# A nanobody against the strand surface of an acyl-CoA thioester hydrolase

The surface that this nanobody covered on its target, an acyl-CoA thioester hydrolase, was built from β-strands on which valines and threonines lay beside arginines and glutamates. Loops from near both ends of the target chain completed the site.

Target sequence: MEPGHEVPVAVGSTRSRVEWIDTDAAGIYHNSTVVRWVEAAEAELMRARGLSGYFPAAPRVRYEVDFLAPLFFGQEVVTTVTVVRVGRSSMRLEFEVRGEEHDGRPAYVAARGAYVTVHLDRSSADHGTGAAAAPWPADWLERLGVTGR

Starting nanobody sequence: EVQLLESGGGLVQPGGSLRLSCAASGFTINKFHMSWVRQAPGKGPEWVSGISGYFGSTYYARSVEGRFTISRDNSKNTLYLQMNSLRAEDTAVYYCAKSNVFIEDLGDLYFDHRGQGTLVTVSS

Here is the predicted structure of the unmutated complex.
């Protein structure tokens, strides 16, 4: 890293719309939709930082979600993800799912939480459970802003 | 230039309270993870509490959970630590610190910058 260069916190965002397939019979989104939106925002974060090999190597091992308010058919949604903690072979990310202004109601946070991914070295495994946890590559850590160690 | 200026330390009796402040300049505090770190005499630095960038999620060391509250005021670019139910073992110099991520493995503390600190003494 060059002296004086500031590397901001890694953040990714996507915009989505609550589609009919995302809703229950009452027109309210299924809570499981949150994971799809969060992982889309995570993909944008990792793409923007140049971590093209991240998803195949980083399974999700824990999700924590607070479901705070419903989202409705046709409502626009912004999902934002940030990297909060990085361990030797683990990473904690935080997220918010924000419903935009809809039918006269102002914008609000519909869901928020955090999740953990683990780096696996799949080069040591065939097709299953043989992959071992491995340190994050140093160049990935640098691209995520983990510098000056 | 990044600057962090801690204040609000002092002498307090056990069970008492103090509120620490950290005025930041040269960067926007809600774009980074912010922490309080303390160093007791003759000991290494100990991470106390953190607040995440953007969402403002709060994290605490087990030793202070339930007694300390981290917060920030983004309009004043200022970080706070409310310390209640203080104990003699809380005596330390408290530093405000800025980082891109919280580093959790091996007990290492990683920070881009920290201030000069403010002394908290808990004594009868």
């Amino acid at each position: 890293m060059e002296p004086g260069h500031e590397v901001p916190v890694a953040v990714g965002s996507t915009r989505s719309r609550v589609e009919w397939i995302d809703t229950d019979a009452a027109g309210i989104y299924h809570n499981s939709t949150v994971v799809r939106w969060v992982e889309a925002a995570e993909a944008e974060l990792m793409r923007a930082r140049g971590l093209s090999g991240y998803f195949p190597a980083a399974p999700r091992v824990r999700y924590e979600v607070d479901f705070l308010a419903p989202l409705f058919f046709g409502q626009e949604v912004v999902t934002t993800v940030t990297v909060v903690r990085v361990g030797r072979s683990s990473m904690r990310l935080e997220f918010e799912v924000r419903g935009e202004e809809h039918d006269g109601r102002p914008a609000y946070v519909a869901a928020r939480g955090a999740y953990v991914t683990v780096h696996l070295d799949r080069s040591s495994a065939d097709h299953g459970t043989g992959a071992a946890a491995a340190p994050w590559p140093a160049d990935w850590l640098e691209r995520l802003g983990v510098t000056g160690r | 230039e990044v600057q962090l200026l801690e204040s609000g330390g002092g002498l307090v009796q056990p069970g008492g309270s103090l509120r620490l402040s950290c005025a930041a300049s040269g960067f926007t505090i809600n774009k980074f993870h912010m922490s309080w770190v303390r160093q007791a005499p003759g000991k290494g630095p100990e991470w106390v509490s953190g607040i995440s960038g953007y969402f403002g999620s709060t994290y605490y060391a087990r030793s202070v959970e339930g007694r300390f509250t981290i917060s920030r005021d983004n309009s004043k670019n200022t970080l706070y630590l409310q310390m209640n139910s203080l104990r003699a073992e809380d005596t330390a110099v408290y530093y405000c610190a800025k980082s891109n991520v919280f580093i959790e493995d091996l007990g290492d503390l990683y920070f881009d910058h920290r201030g000069q600190g403010t002394l908290v003494t808990v004594s009868s």

Residues are numbered sequentially along each chain, not by an antibody scheme. All structures and outcomes were computed, so each verdict reflects a predicted interface and not a laboratory measurement. Each mutant was made from, and compared with, the best design so far, called the incumbent.

In the starting model, the binder's CDR2 lay across the strands carrying target Thr82 and Glu94. CDR3 ran alongside target Val84 to Val86 and reached the C-terminal loop, while His33 of CDR1 rested against target Val9 and Val84.

## CDR2 and CDR3 on the strands

The first mutant carried K31Y+F55N and was predicted to bind far more loosely than the starting design. Binder Lys31, in CDR1, had only grazed target Val9, whereas Phe55, in CDR2, had lain against target Thr80, Thr82, Glu94, Phe95 and Glu96. The mutant could not be placed reliably on the target. A small polar amide was probably a poor substitute for the broad ring, although the effects of the two mutations could not be separated.

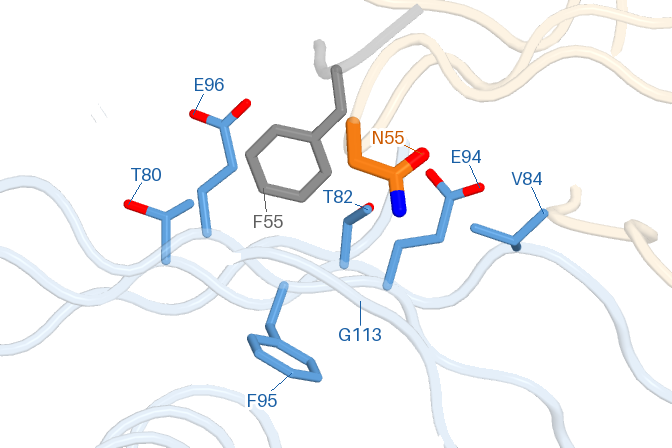
F55N is laid onto the earlier design's pose near target Thr80, Thr82 and Glu94 to Glu96, with the old side chain gray, the new one orange and target residues blue. Each close-up shows one of several predicted models, with close polar atoms joined by dashes; the discussion ignores those that don't recur across predictions.

With K98D+F102V, both in CDR3, the modelled interaction was severely undermined. Binder Phe102 had packed against target Val84 and Arg85 while its backbone hydrogen-bonded to those of Val84 and Val86. Binder Lys98 had just brushed target Glu6, so an aspartate there may have brought like charges together. No dependable model emerged to show which change mattered.

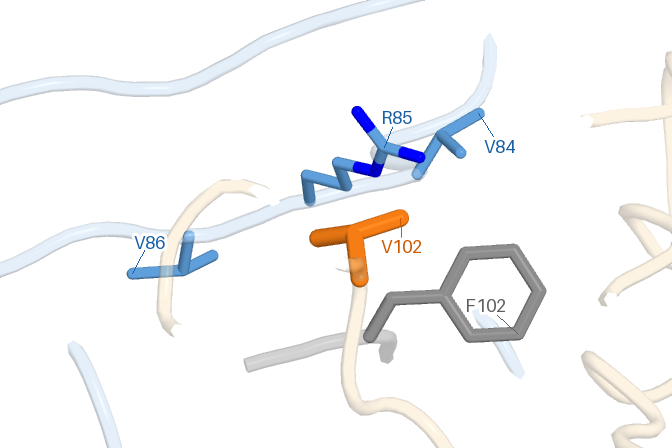
F102V is superimposed on the earlier design's pose beside target Val84, Arg85 and Val86.

For F55D+N100L, the direction of predicted binding was steeply downward. Asn100, in CDR3, had hydrogen-bonded to the backbones of target Val7 and Gly145, linking the two terminal loops in a way that a leucine side chain cannot. Aspartate at binder position 55 would have replaced the ring with a negative charge near target Glu94 and Glu96. Either change could have been costly, but the mutant's position on the target remained uncertain.

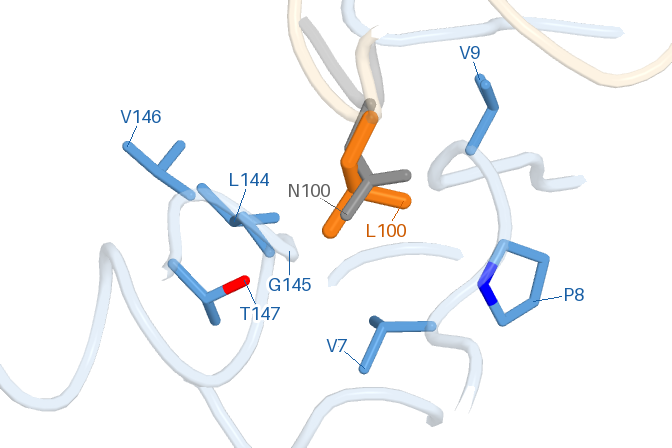
N100L is overlaid on the earlier design's pose among target Val7 to Val9 and Leu144 to Thr147.

Introduced into CDR3, F102D+Y110F compromised the computed affinity. Aspartate offered little nonpolar surface to target Val84 and Arg85, and binder Tyr110, which had leaned on target Thr147, lost its hydroxyl. Poorer packing was a plausible cause, though there was no trustworthy complex to check it against. The starting design remained the incumbent.

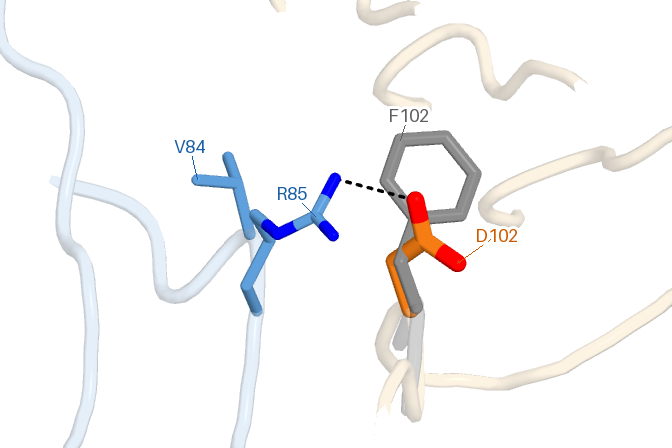
F102D is shown with target Val84 and Arg85.

In CDR2, G53A+S57R boosted predicted binding. Binder Gly53 had made no consistent contact, but the alanine methyl group reached target Val9. Binder Ser57 had hydrogen-bonded to target Glu94; the longer arginine packed against that residue and formed a salt bridge with target Glu64, despite approaching the like charge of Arg92. Nearby, binder Tyr59 gained packing on target Glu94, while binder Tyr54 drew away from target Val9 and Val11. Either the added packing or the charge pairing could have helped, and both mutations passed into the new incumbent.

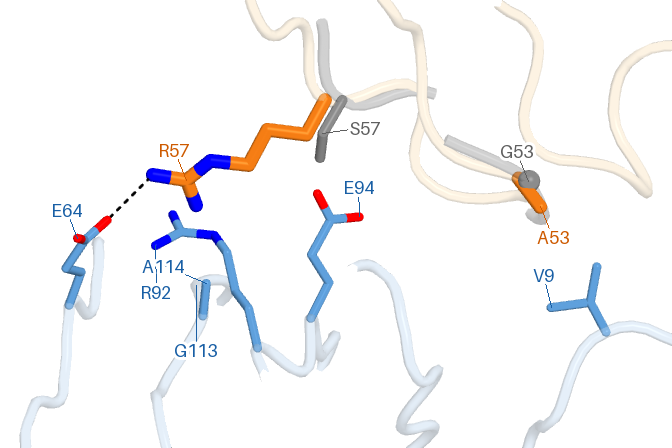
G53A+S57R is shown with target Val9, Glu64, Arg92 and Glu94.

The next pair evaluated was F55V+E104W, which gave a far looser predicted binder than this incumbent. Glu104, in CDR3, had lain against target Arg85 and formed a salt bridge with it. Tryptophan removed that charge, while valine shrank the side chain at binder position 55. Both losses may have contributed, and no binding arrangement could be assigned with confidence.

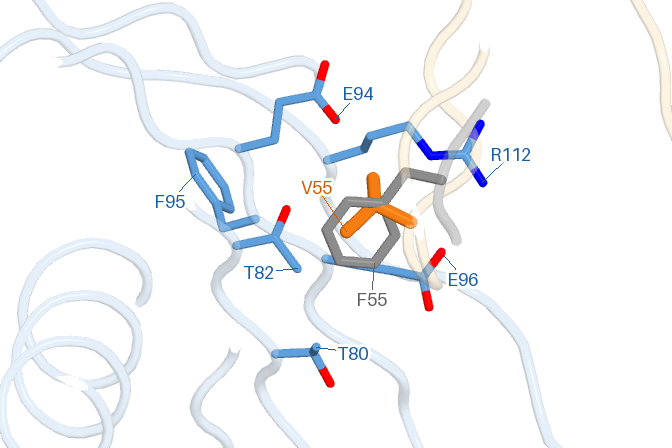
F55V is shown among target Thr80, Thr82, Glu94 to Glu96 and Arg112.

As a result of Y59F+D112R, the modelled interaction was weakened. Tyr59, in CDR2, had packed against target Val84, Arg92 and Glu94 and hydrogen-bonded to the latter two. Phenylalanine, lacking the hydroxyl, merely skimmed Glu94. Binder Ser52 also lost its packing on target Val84, and new contacts from binder Tyr54 to target Thr82 and binder Arg57 to target Glu94 did not compensate. CDR3 position 112 made no lasting contact in either form, so the missing hydroxyl was the likelier cause, although it was not tested alone.

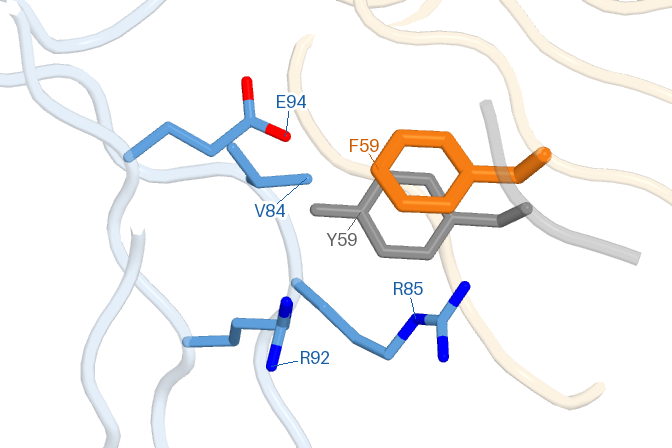
Y59F is shown with target Val84, Arg85, Arg92 and Glu94.

## The N-terminal loop and the strand edge

For F32Y alone, predicted binding moved in neither direction to any clear degree. This CDR1 ring rested on target Val9 with or without the hydroxyl, which apparently found no partner. The mutation was not kept.

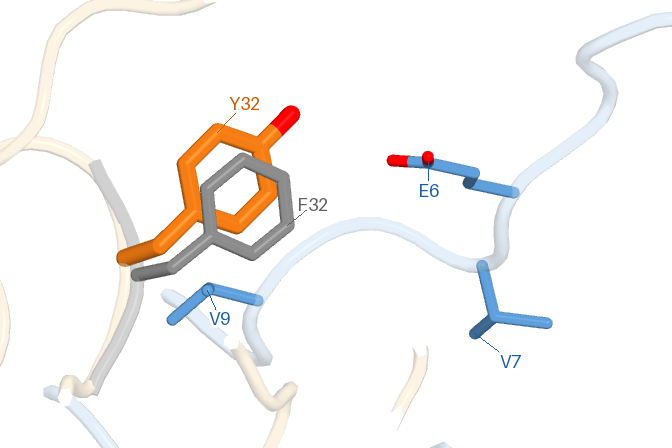
F32Y is shown near target Glu6, Val7 and Val9.

Placed in CDR3, S99E left the expected affinity badly compromised. The small serine had made only glancing contact with target Val9, and the mutant had no well-defined position on the target. A long, charged side chain may have been hard to accommodate near that nonpolar residue, or may have disturbed the CDR3 loop itself.

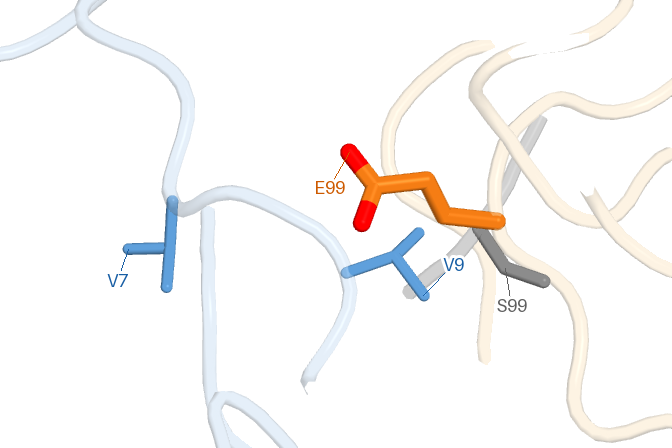
S99E is laid onto the earlier design's pose beside target Val7 and Val9.

In the same loop, F102I did not appreciably alter predicted binding. Isoleucine preserved the packing and backbone hydrogen bonding with target Val84, although the contacts with target Arg85 and Val86 lapsed. An aromatic ring therefore seemed dispensable here, provided that a sizeable hydrophobic side chain remained. The incumbent kept its phenylalanine.

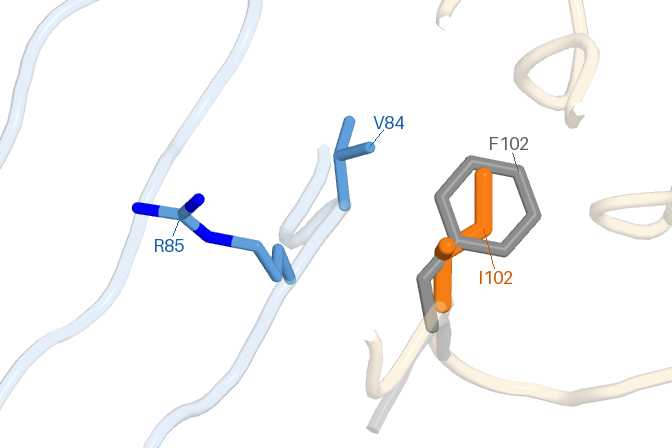
F102I is shown against target Val84 and Arg85.

When I29F was evaluated, the result was a tighter predicted binder, which became the incumbent. Neither side chain at this CDR1 position made steady contact with the target, but the neighbouring contacts changed. Binder Lys31 gained a backbone-to-backbone hydrogen bond with target Val9, and binder Phe32 settled against target Val7 and Pro8. Meanwhile, binder Ser52 lost its packing on target Val84, and binder Glu104 its salt bridge with target Arg85. The larger residue probably acted indirectly, by reshaping CDR1 to fit the target's N-terminal loop.

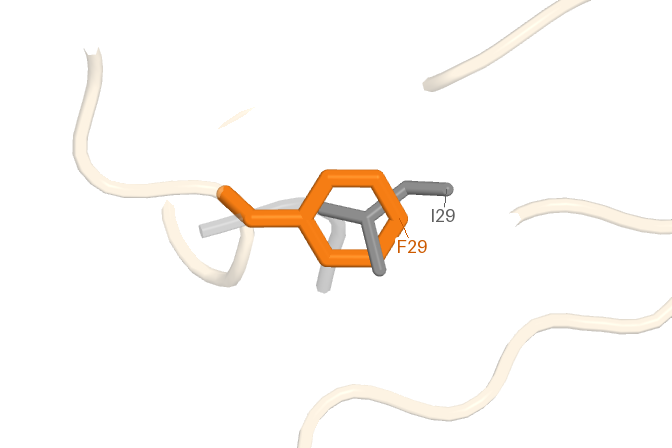
I29F is shown with no target residue close enough to be drawn.

Through F32Y+S52T, the modelled interaction was reinforced, and both mutations were carried forward. Binder Tyr32 stayed on target Val7 and Pro8 and added packing and a hydrogen bond with Glu6. In CDR2, Thr52 retained the serine's hydrogen bond to target Glu94 and, with its extra methyl group, packed against target Val84. F32Y had been neutral earlier, so the gain could have come from S52T, from Phe29 having repositioned the ring at 32, or from both.

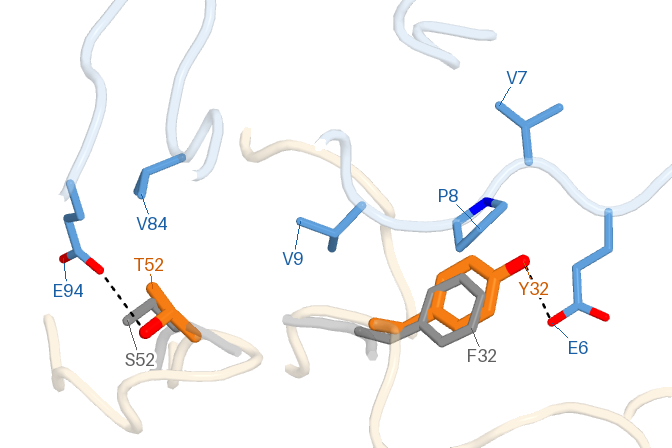
F32Y+S52T is shown with target Glu6 to Val9, Val84 and Glu94.

## The strand face beneath CDR2

With F55V+H113M, the trend in computed binding was sharply downward. Binder Val55 still touched target Glu94 and Phe95 but no longer reached Thr80, Thr82 or Glu96. CDR3 position 113 had no persistent contact before or after. Elsewhere in CDR3, Val101 and Phe102 lost contacts with target Val86, and binder Ile103 left target Val146, although binder Lys98 gained a salt bridge with target Glu6.

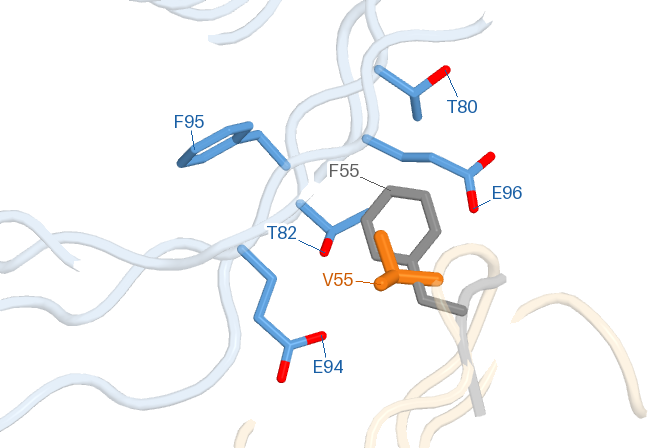
F55V is shown with target Thr80, Thr82, Glu94, Phe95 and Glu96.

Introduced by itself, F55V greatly lowered the predicted affinity, which showed that it needed no second mutation to do harm. The valine packed against target Glu94 to Glu96 and Arg112 but missed Thr80 and Thr82. Binder Ile103 again parted from target Val146, and binder Glu104 lost its backbone hydrogen bond with target Val86; the salt bridge from binder Lys98 reappeared without rescuing the mutant. Hydrophobic character alone was apparently insufficient without the reach of the ring.

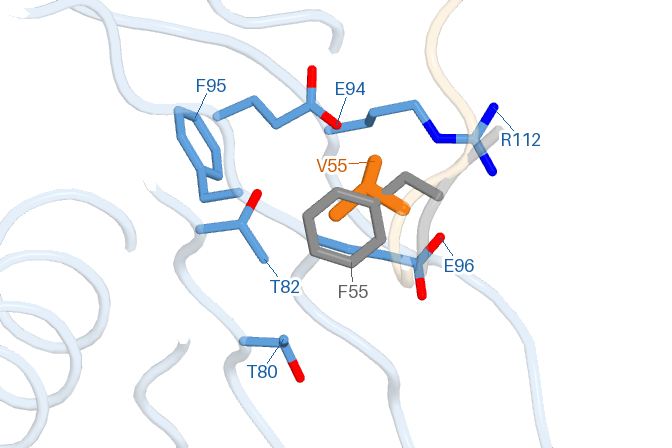
F55V is shown beside target Thr80, Thr82, Glu94 to Glu96 and Arg112.

In the same background, N30S+F55V reduced predicted binding. Binder Val55 contacted only target Glu94 and Phe95, once more leaving the threonines uncovered. The decline was milder than with F55V alone, but CDR1 position 30 made no stable contact as either residue, so the contacts did not explain the difference.

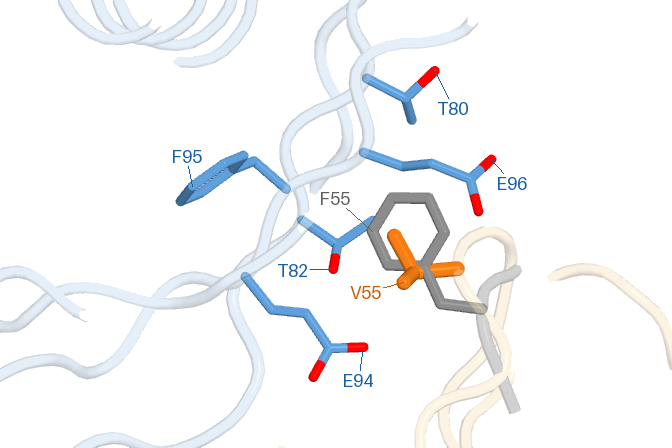
F55V is shown against target Thr80, Thr82 and Glu94 to Glu96.

## The interface as a whole

The best design carried I29F+F32Y+S52T+G53A+S57R. It was predicted to bind far better than the starting nanobody, with moderate confidence in the modelled interface.

Final sequence: EVQLLESGGGLVQPGGSLRLSCAASGFTFNKYHMSWVRQAPGKGPEWVSGITAYFGRTYYARSVEGRFTISRDNSKNTLYLQMNSLRAEDTAVYYCAKSNVFIEDLGDLYFDHRGQGTLVTVSS

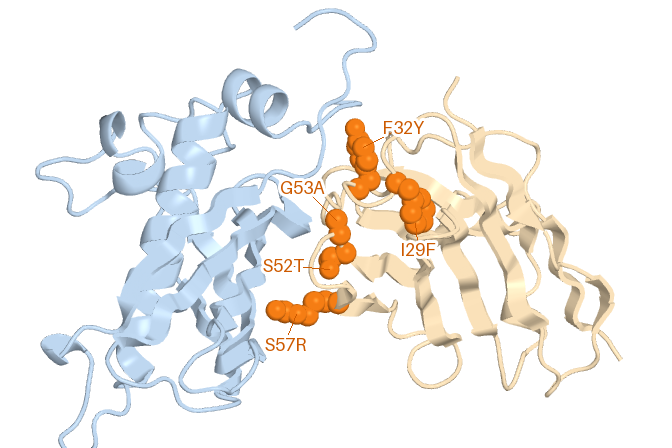
The final complex is shown with the target pale blue, the binder pale orange and the side chains that differ from the start as orange spheres.

On the strand face, the predictions favored a broad aromatic side chain at binder position 55, spanning target Thr80, Thr82 and Glu94 to Glu96. They also appeared to favor tyrosine at binder position 59, whose hydroxyl could engage target Arg92 and Glu94. The preferred CDR2 included the small Thr52 and Ala53 and the long, positive Arg57, although none was tested alone. In the final model that arginine paired with target Glu94 and hydrogen-bonded to the backbones of target Phe95 and Gly113.

Along the strand edge, the predictions supported backbone pairing with target Val84 by a large hydrophobic residue, phenylalanine or isoleucine, at binder position 102. At the terminal loops, the favored binder had Phe29 behind the contact surface, Tyr32 reaching target Glu6, and a polar Asn100 bonded to the target backbone.

The clearest things to avoid were valine at binder position 55 and glutamate at 99. Paired mutations also argued, less directly, against small polar or acidic residues at 55, valine or aspartate at 102, and giving up the binder's Lys98, Asn100 or Glu104.